User: The target is a nucleotidyltransferase from Barnesiella, possibly a single domain: MKVSVDELVDRVKANMEELTDSFDADIVMTAGIGVERYIREKMPDALLAVWATEPVSSLPLTDCASLLRPQRSSDGSGYVLLPDDVWRMAEFCMDGWRQPVTEFIDKTSPEYELQFNFYTRGGCSTPVCVLSNEEGQKRIDYYSLPAHVVSHRVRSARYVAYPARDAENYELLPSLIPVVCYTCAALVYEILGRPEQAAAMMRCVVR

The starting minibinder is: GRAELLYLIALFASSGPSTSPELLAAAQRAYENADTPELAQAAMRLIRELLERKERERERERERER

The two are predicted to dock like this:
């Protein structure tokens, strides 16, 4: 469901007004900007936090398979560079794999070293992918295609993008709207040095 | 519970590049107390991101000392 940022801002204001002191004059005078500006700045952060605690199946997915350009090695491995706005990869599948990869390892995993040996690397039935961020460039390294495969093609790739900071709308389940709005209110109270009010907002989160 | 982990993740997303030792300790407790696989995974991702942020800050400090 698309929900407007303006509606979310109004809901956050209403949540903050539920507390005895929530919009007193010192909030406006101390900040030098209106509370609404803080709300808009923290809305993407609140949204990400809510998404981080939800199953991937409930999140807005972006397909990027046609954008990825595999860079193959002669041993059946290779890599793809990911779009800059990837927040979380949901799935990645090379043509020829039995199933997509939905759980990615990083270079600190014990499994990472296993991928440099043909006898210990994941195969096409149990592929293993390494997700890394090198100097701001996100990438997936894959290891699980037979060496005789001459064309490496991405069959599917889906991810959750960072919420745009200048968006007019967000895709959000209706049941999550109150959660995002209370979380955003708590972040605004944190900026304002009001940790008791921030905690009160988070106590209103029901899930 | 869930609400506490949610707030820790929100604080991480809204904060600058520095990492608070208190935030990392709270994330570790959230992992220990996670009730669902989704919450445990979310807490572990937060812990990993906090540790990576700390490592990047140490690298920047070494570069400034040159």
């Amino acid at each position: 469901m698309k929900v407007s940022v303006d509606e979310l801002v109004d809901r956050v204001k209403a949540n903050m007004e539920e507390l005895t002191d929530s919009f007193d004059a010192d909030i406006v005078m101390t900040a030098g900007i209106g509370v609404e500006r803080y709300i808009r700045e923290k809305m993407p952060d609140a949204l990400l936090a809510v998404w981080a605690t939800e199953p991937v199946s409930s999140l807005p997915l972006t397909d990027c398979a046609s954008l990825l350009r595999p860079q193959r090695s002669s041993d059946g491995s290779g890599y793809v560079l990911l779009p800059d706005d990837v927040w979380r990869m949901a799935e990645f599948c090379m043509d020829g794999w039995r199933q997509p990869v939905t759980e990615f390892i990083d270079k600190t995993s014990p499994e990472y070293e296993l991928q440099f040996n043909f006898y210990t690397r994941g195969g096409c039935s149990t592929p293993v992918c390494v997700l890394s961020n090198e100097e701001g460039q996100k990438r997936i390294d894959y290891y699980s295609l037979p060496a005789h495969v001459v064309s490496h093609r991405v069959r599917s790739a889906r991810y959750v993008a960072y919420p745009a900071r200048d968006a007019e709308n967000y895709e959000l389940l209706p049941s999550l709207i109150p959660v995002v709005c209370y979380t955003c209110a708590a972040l605004v109270y944190e900026i304002l040095g009001r940790p008791e009010q921030a905690a009160a907002m988070m106590r209103c989160v029901v899930r | 519970g869930r609400a506490e982990l949610l707030y820790l993740i929100a604080l991480f997303a809204s904060s600058g590049p520095s990492t608070s030792p208190e935030l990392l300790a709270a994330a570790q407790r959230a992992y220990e107390n996670a009730d669902t696989p989704e919450l445990a995974q979310a807490a572990m991702r937060l812990i990993r991101e906090l540790l990576e942020r700390k490592e990047r800050e140490r690298e920047r400090e070494r570069e400034r000392e040159r």

Where do they meet?

Reply: The binder's first helix lies against target helices bearing Ala49, Val50, Leu187 and Met202, flanked by charged Lys42, Asp45 and Glu190. Its third helix sits by the target's Ala52, Thr53 and Pro55. All structures and binding outcomes here are computed predictions, not measurements.

User: Binder Arg2 hydrogen-bonds to target Thr53 and forms a salt bridge with Glu54. What is the predicted effect of changing Arg2 to Leu?

Reply: None. Leucine simply rests against Thr53, while binder Leu39 loses touch with it. Arginine's polar links seem dispensable. The starting sequence remains the working design.

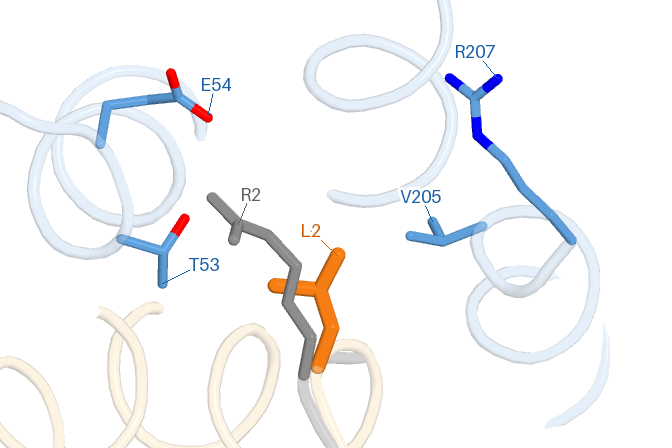
Arg2 to Leu near target Thr53 and Glu54, with the old side chain gray, the new one orange and target residues blue. In every panel, a dashed line is a polar contact in that particular model; the discussion ignores those that don't recur across predictions.

User: Binder Leu6 nestles among target Ala49, Val50 and Met202. True or false: changing Leu6 to His weakens predicted binding.

Reply: True, greatly. The binder can no longer be placed reliably, probably because a polar ring suits this greasy pocket poorly.

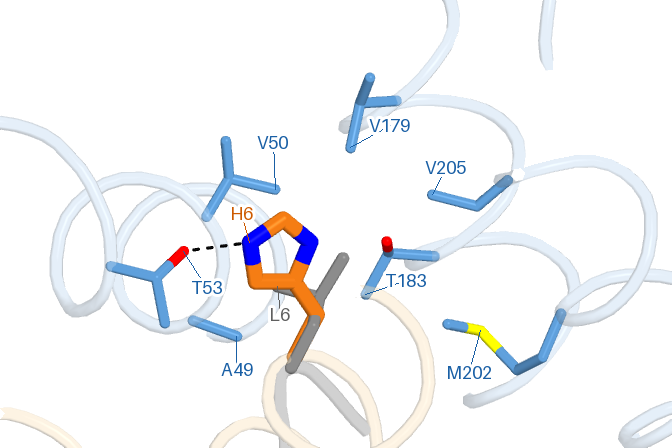
Leu6 to His among target Ala49, Val50 and Met202.

User: Binder Ala42 touches target Thr53. Does Ala42 to Phe give a stronger predicted binder?

Reply: No, a much weaker one. Phenylalanine still meets Thr53, but the binder loses Leu39's contact there and Arg2's salt bridge. The rigid ring may wedge the surfaces apart.

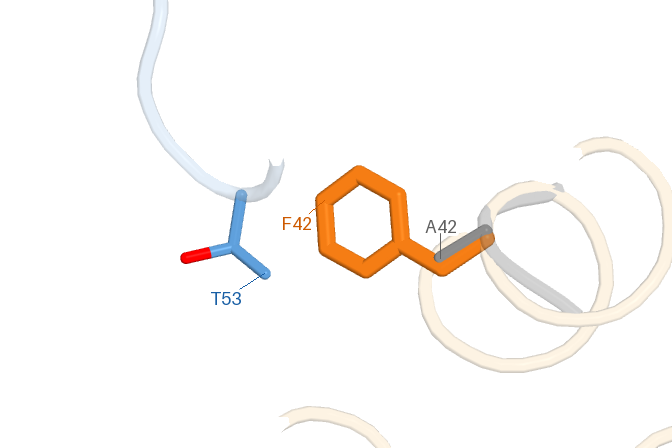
Ala42 to Phe by target Thr53, with the old binder overlaid on the new pose.

User: Binder Ala13 lies against target Asp45. Is Ala13 to Arg a predicted improvement?

Reply: No, it is neither better nor worse. Arginine touches Asp45 but forms no salt bridge, despite their opposite charges. Alanine stays.

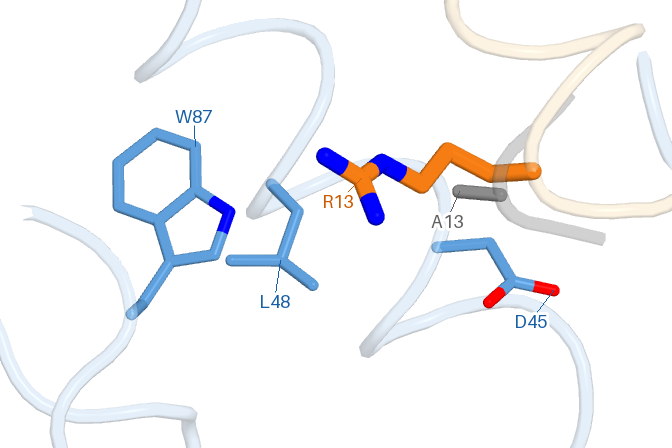
Ala13 to Arg near target Asp45 and Leu48.

User: Binder Leu11 leans on target Glu190. What is the forecast for Leu11 to Asp?

Reply: Decline. It is steep, and the model finds no trustworthy arrangement. Aspartate likely repels Glu190 while removing a nonpolar surface.

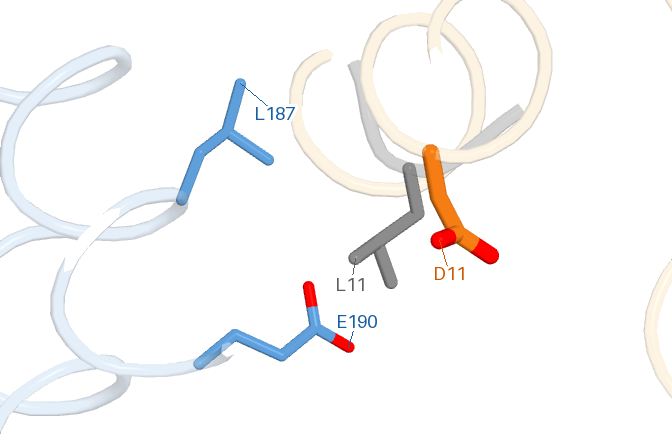
Leu11 to Asp near target Leu187 and Glu190.

User: Binder Ser14 touches target Lys42 and Asp45, with a backbone hydrogen bond to the lysine. True or false: the Ser14 to Asp variant is expected to bind less well.

Reply: True. Aspartate gains a salt bridge with Lys42 but sits near the equally negative Asp45, and binder Leu6 shifts from target Met202 to Thr53. Repulsion and lost fit may outweigh the bridge.

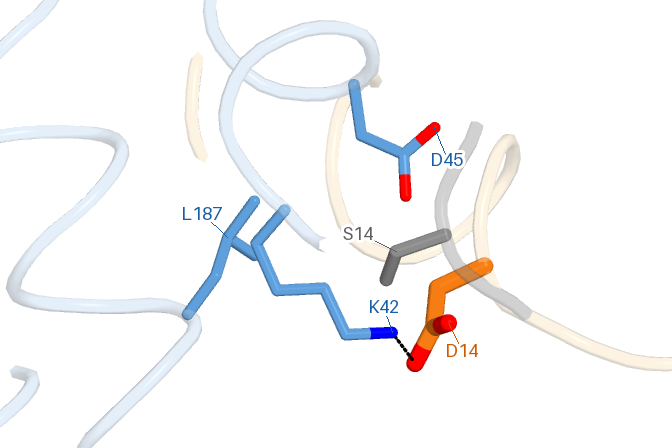
Ser14 to Asp beside target Lys42 and Asp45.

User: Back at binder Ala13, against target Asp45, does Ala13 to Asn strengthen modelled binding?

Reply: Yes, it does. Asparagine keeps the contact and hydrogen-bonds to Asp45's backbone, while binder Ser14 gains a hydrogen bond to target Lys42. A closer fit at this edge plausibly helps. Asn13 enters the working design.

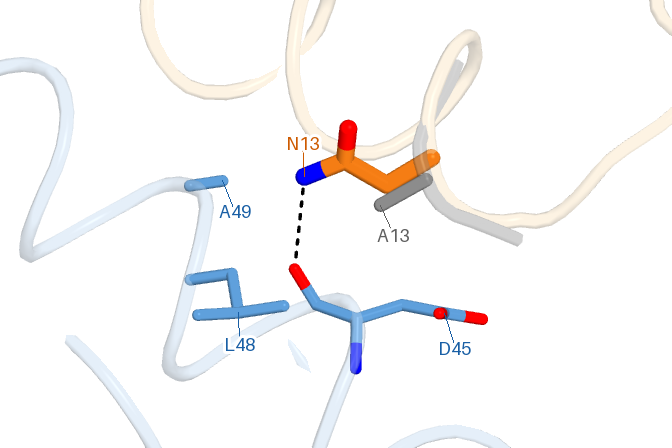
Ala13 to Asn near target Asp45, Leu48 and Ala49.

User: Binder Leu5 only grazes target Thr53. Does Leu5 to Tyr improve the prediction?

Reply: No, it is a large regression. Tyrosine presses on Thr53, but the binder's Leu6, Ala42 and Arg45 lose contact with the target's Thr183, Thr53 and Arg88, respectively. The ring probably nudges both helices out of place.

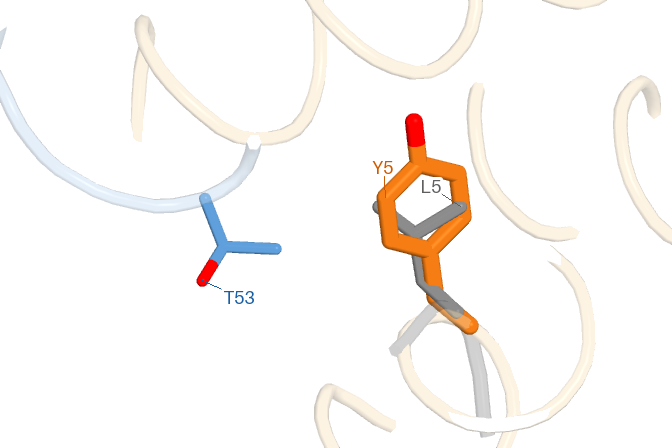
Leu5 to Tyr beside target Thr53.

User: Binder Ala3 touches target Val205. What is the computed consequence of Ala3 to Met?

Reply: None. Methionine reaches target Met202 and Val206 instead, apparently an even trade. Alanine stays.

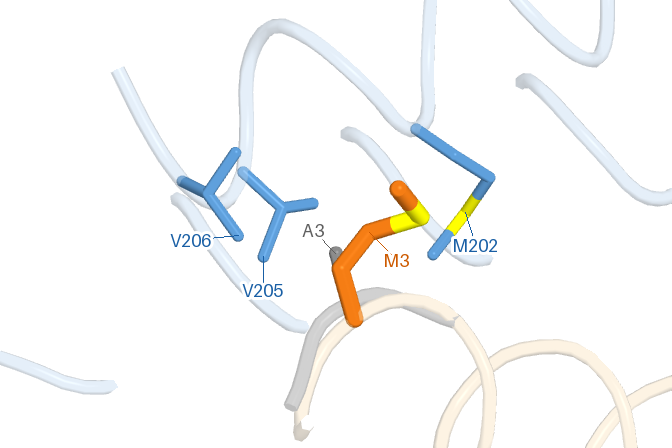
Ala3 to Met near target Met202, Val205 and Val206.

User: In the current working design, binder Arg2 has no lasting target contact. True or false: Arg2 to His lowers predicted affinity.

Reply: False; it is about the same. Histidine touches and hydrogen-bonds to target Thr53, but as with leucine, this position seems to matter little. Arginine stays.

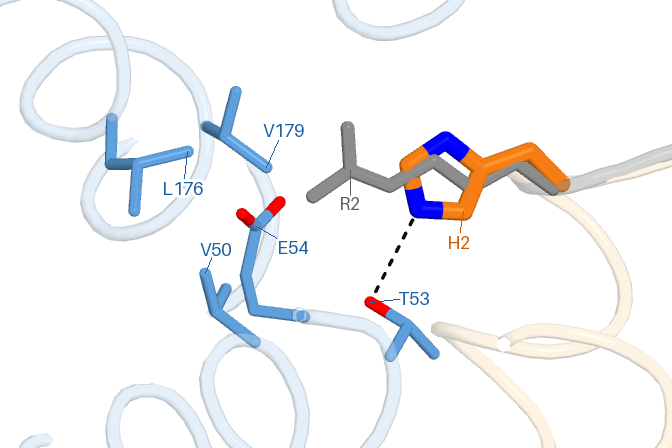
Arg2 to His near target Thr53 and Glu54.

User: Binder Tyr7 contacts target Ala186, Met202 and Glu190, hydrogen-bonding to the glutamate. Is the Tyr7 to Leu variant predicted to bind more strongly?

Reply: No, about as well. Leucine keeps those neighbors without the hydrogen bond, while nearby binder contacts rearrange. Nonpolar coverage may matter more than the hydroxyl. Tyrosine stays.

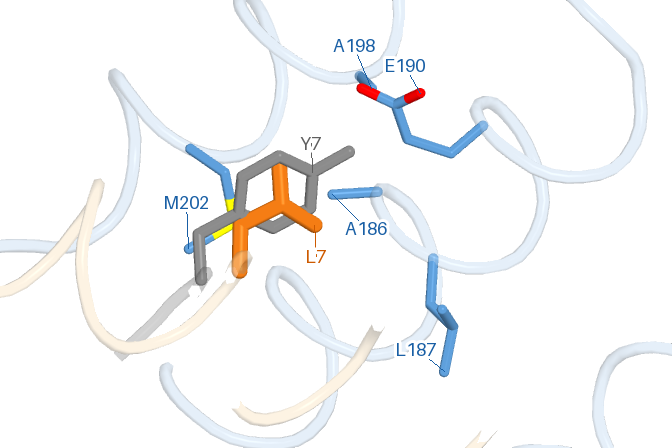
Tyr7 to Leu near target Ala186, Glu190 and Met202.

User: Binder Ile9 covers target Ala49 and Ala52. Is Ile9 to Phe an improvement in modelled binding?

Reply: No, nor a setback. The ring also reaches target Thr53, whose backbone binder Arg2 now bonds to, but binder Glu38, Leu39 and Ala42 lose their contacts. Gains and losses seem to cancel, and isoleucine stays.

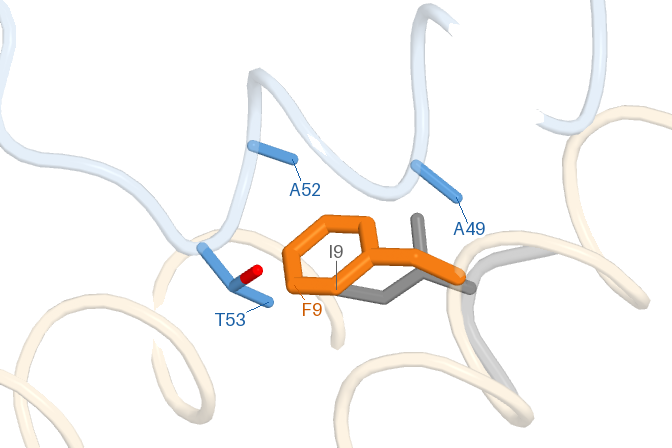
Ile9 to Phe by target Ala49, Ala52 and Thr53.

User: Binder Ala42 again rests on target Thr53. What verdict describes the predicted effect of Ala42 to Glu?

Reply: None. Glutamate touches target Ala52 and forms a salt bridge with Arg88, but the binder loses Glu38's and Leu39's contacts and Arg45's hydrogen bond. Flexibility and a charge partner may explain why it is tolerated where phenylalanine is not. Alanine stays.

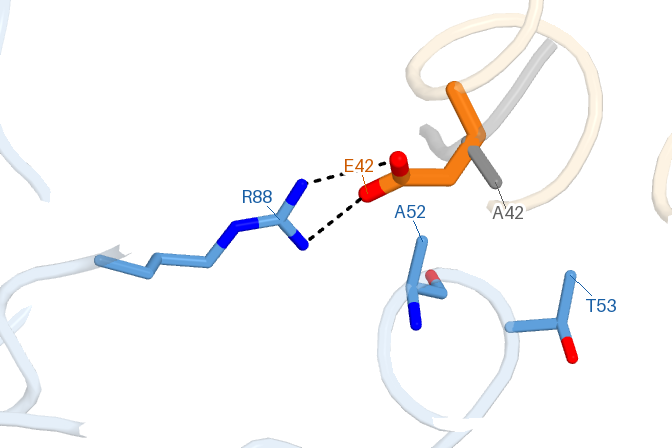
Ala42 to Glu near target Ala52, Thr53 and Arg88.

User: Binder Ala3 still meets target Val205. True or false: Ala3 to Trp reduces expected binding.

Reply: False; it holds about level. Tryptophan touches both Val205 and Val206. This spot seems roomy but offers little for extra bulk, so alanine stays.

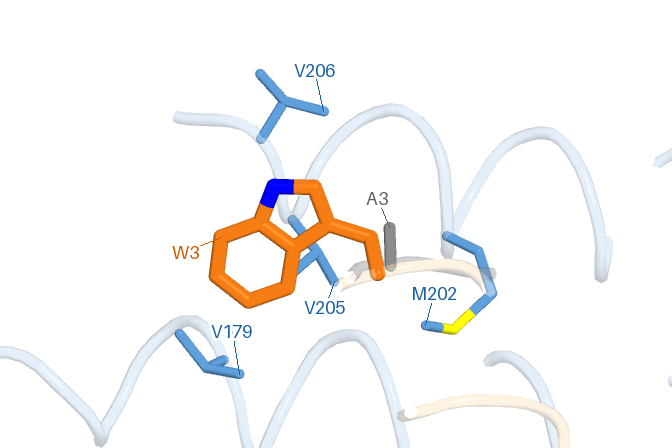
Ala3 to Trp near target Val205 and Val206.

User: Binder Leu6 now contacts target Ala49, Val50, Thr183 and Met202. Does Leu6 to Ile make a stronger predicted binder?

Reply: Yes, a stronger one. Isoleucine trades Met202 for Thr53 and keeps the rest, though binder Ser14 loses its added hydrogen bond. Unlike histidine, it stays nonpolar, and branching nearer the backbone may fit the pocket better. Ile6 joins Asn13 in the working design.

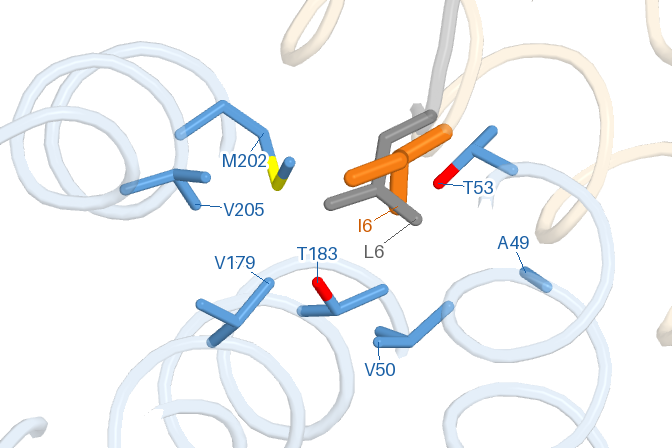
Leu6 to Ile among target Ala49, Val50, Thr53 and Thr183.

User: Binder Glu38 touches target Pro55. Does Glu38 to Asp improve computed binding?

Reply: No, it is neither better nor worse. The shorter acid keeps the contact, so length seems unimportant. Glutamate stays.

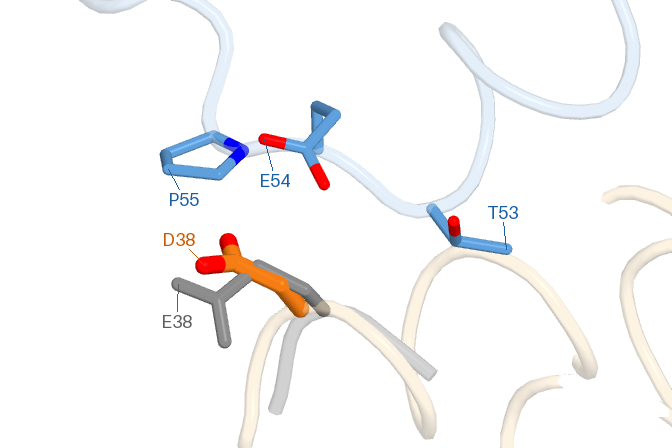
Glu38 to Asp beside target Pro55.

User: Binder Asn13 touches target Asp45 and bonds to its backbone. What is the predicted consequence of Asn13 to Leu?

Reply: None. Leucine loses the bond but touches target Asp45, Leu48 and Ala49, while binder Ile6 gains Met202. Nonpolar contact can apparently replace the hydrogen bond, suggesting that a medium-sized side chain is what fits. Asparagine stays.

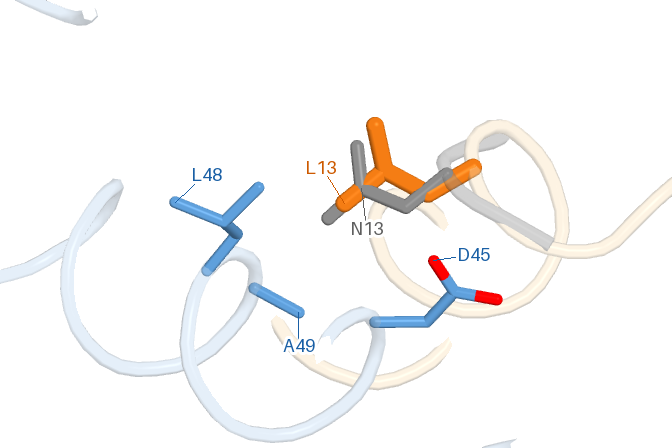
Asn13 to Leu near target Asp45, Leu48 and Ala49.

User: Binder Gly1 makes no persistent target contact. True or false: Gly1 to Ser weakens modelled binding.

Reply: False; it is about unchanged. Serine finds no steady partner either, and glycine stays.

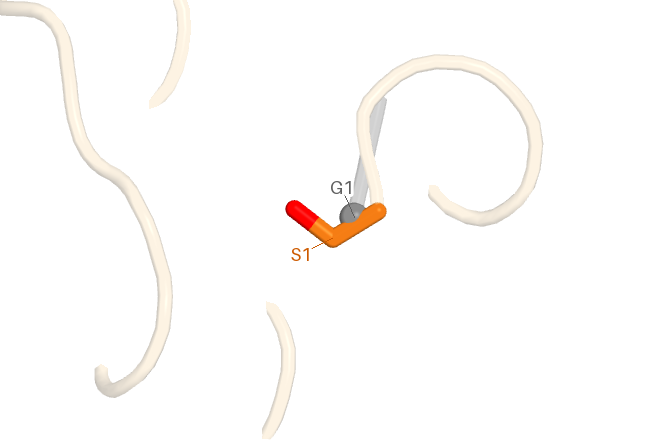
Gly1 to Ser, with no target residue close enough to draw.

User: Which design comes out best?

Reply: The one carrying Ala13 to Asn and Leu6 to Ile. It is predicted to bind far better than the start, with a confidently modelled interface: GRAELIYLIALFNSSGPSTSPELLAAAQRAYENADTPELAQAAMRLIRELLERKERERERERERER

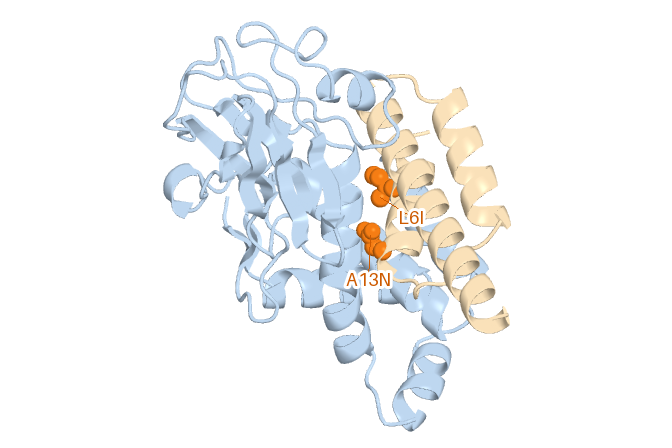
The whole final complex, with the target pale blue, the binder pale orange and the changed side chains as orange spheres.

User: What does this target want from a binder?

Reply: The predictions favor a nonpolar face on the binder's first helix. Position 6 prefers isoleucine against target Ala49, Val50, Thr53 and Thr183. Binder Tyr7, Ile9, Ala10 and Leu11 extend that face, with leucine also serving at 7 and phenylalanine at 9. Position 13 favors a medium-sized residue, asparagine or leucine, beside target Asp45, and serine suits position 14 by target Lys42. The third helix adds contacts around target Ala52, Thr53 and Pro55, while binder positions 1, 2, 3 and 38 are indifferent to the changes tried.

The predictions disfavor histidine at binder position 6, aspartate at 11 or 14 near the target's acids, and aromatic rings at 5 or 42 by target Thr53. A new salt bridge or hydrogen bond is no guarantee of a predicted gain; the neighboring fit apparently has to survive too.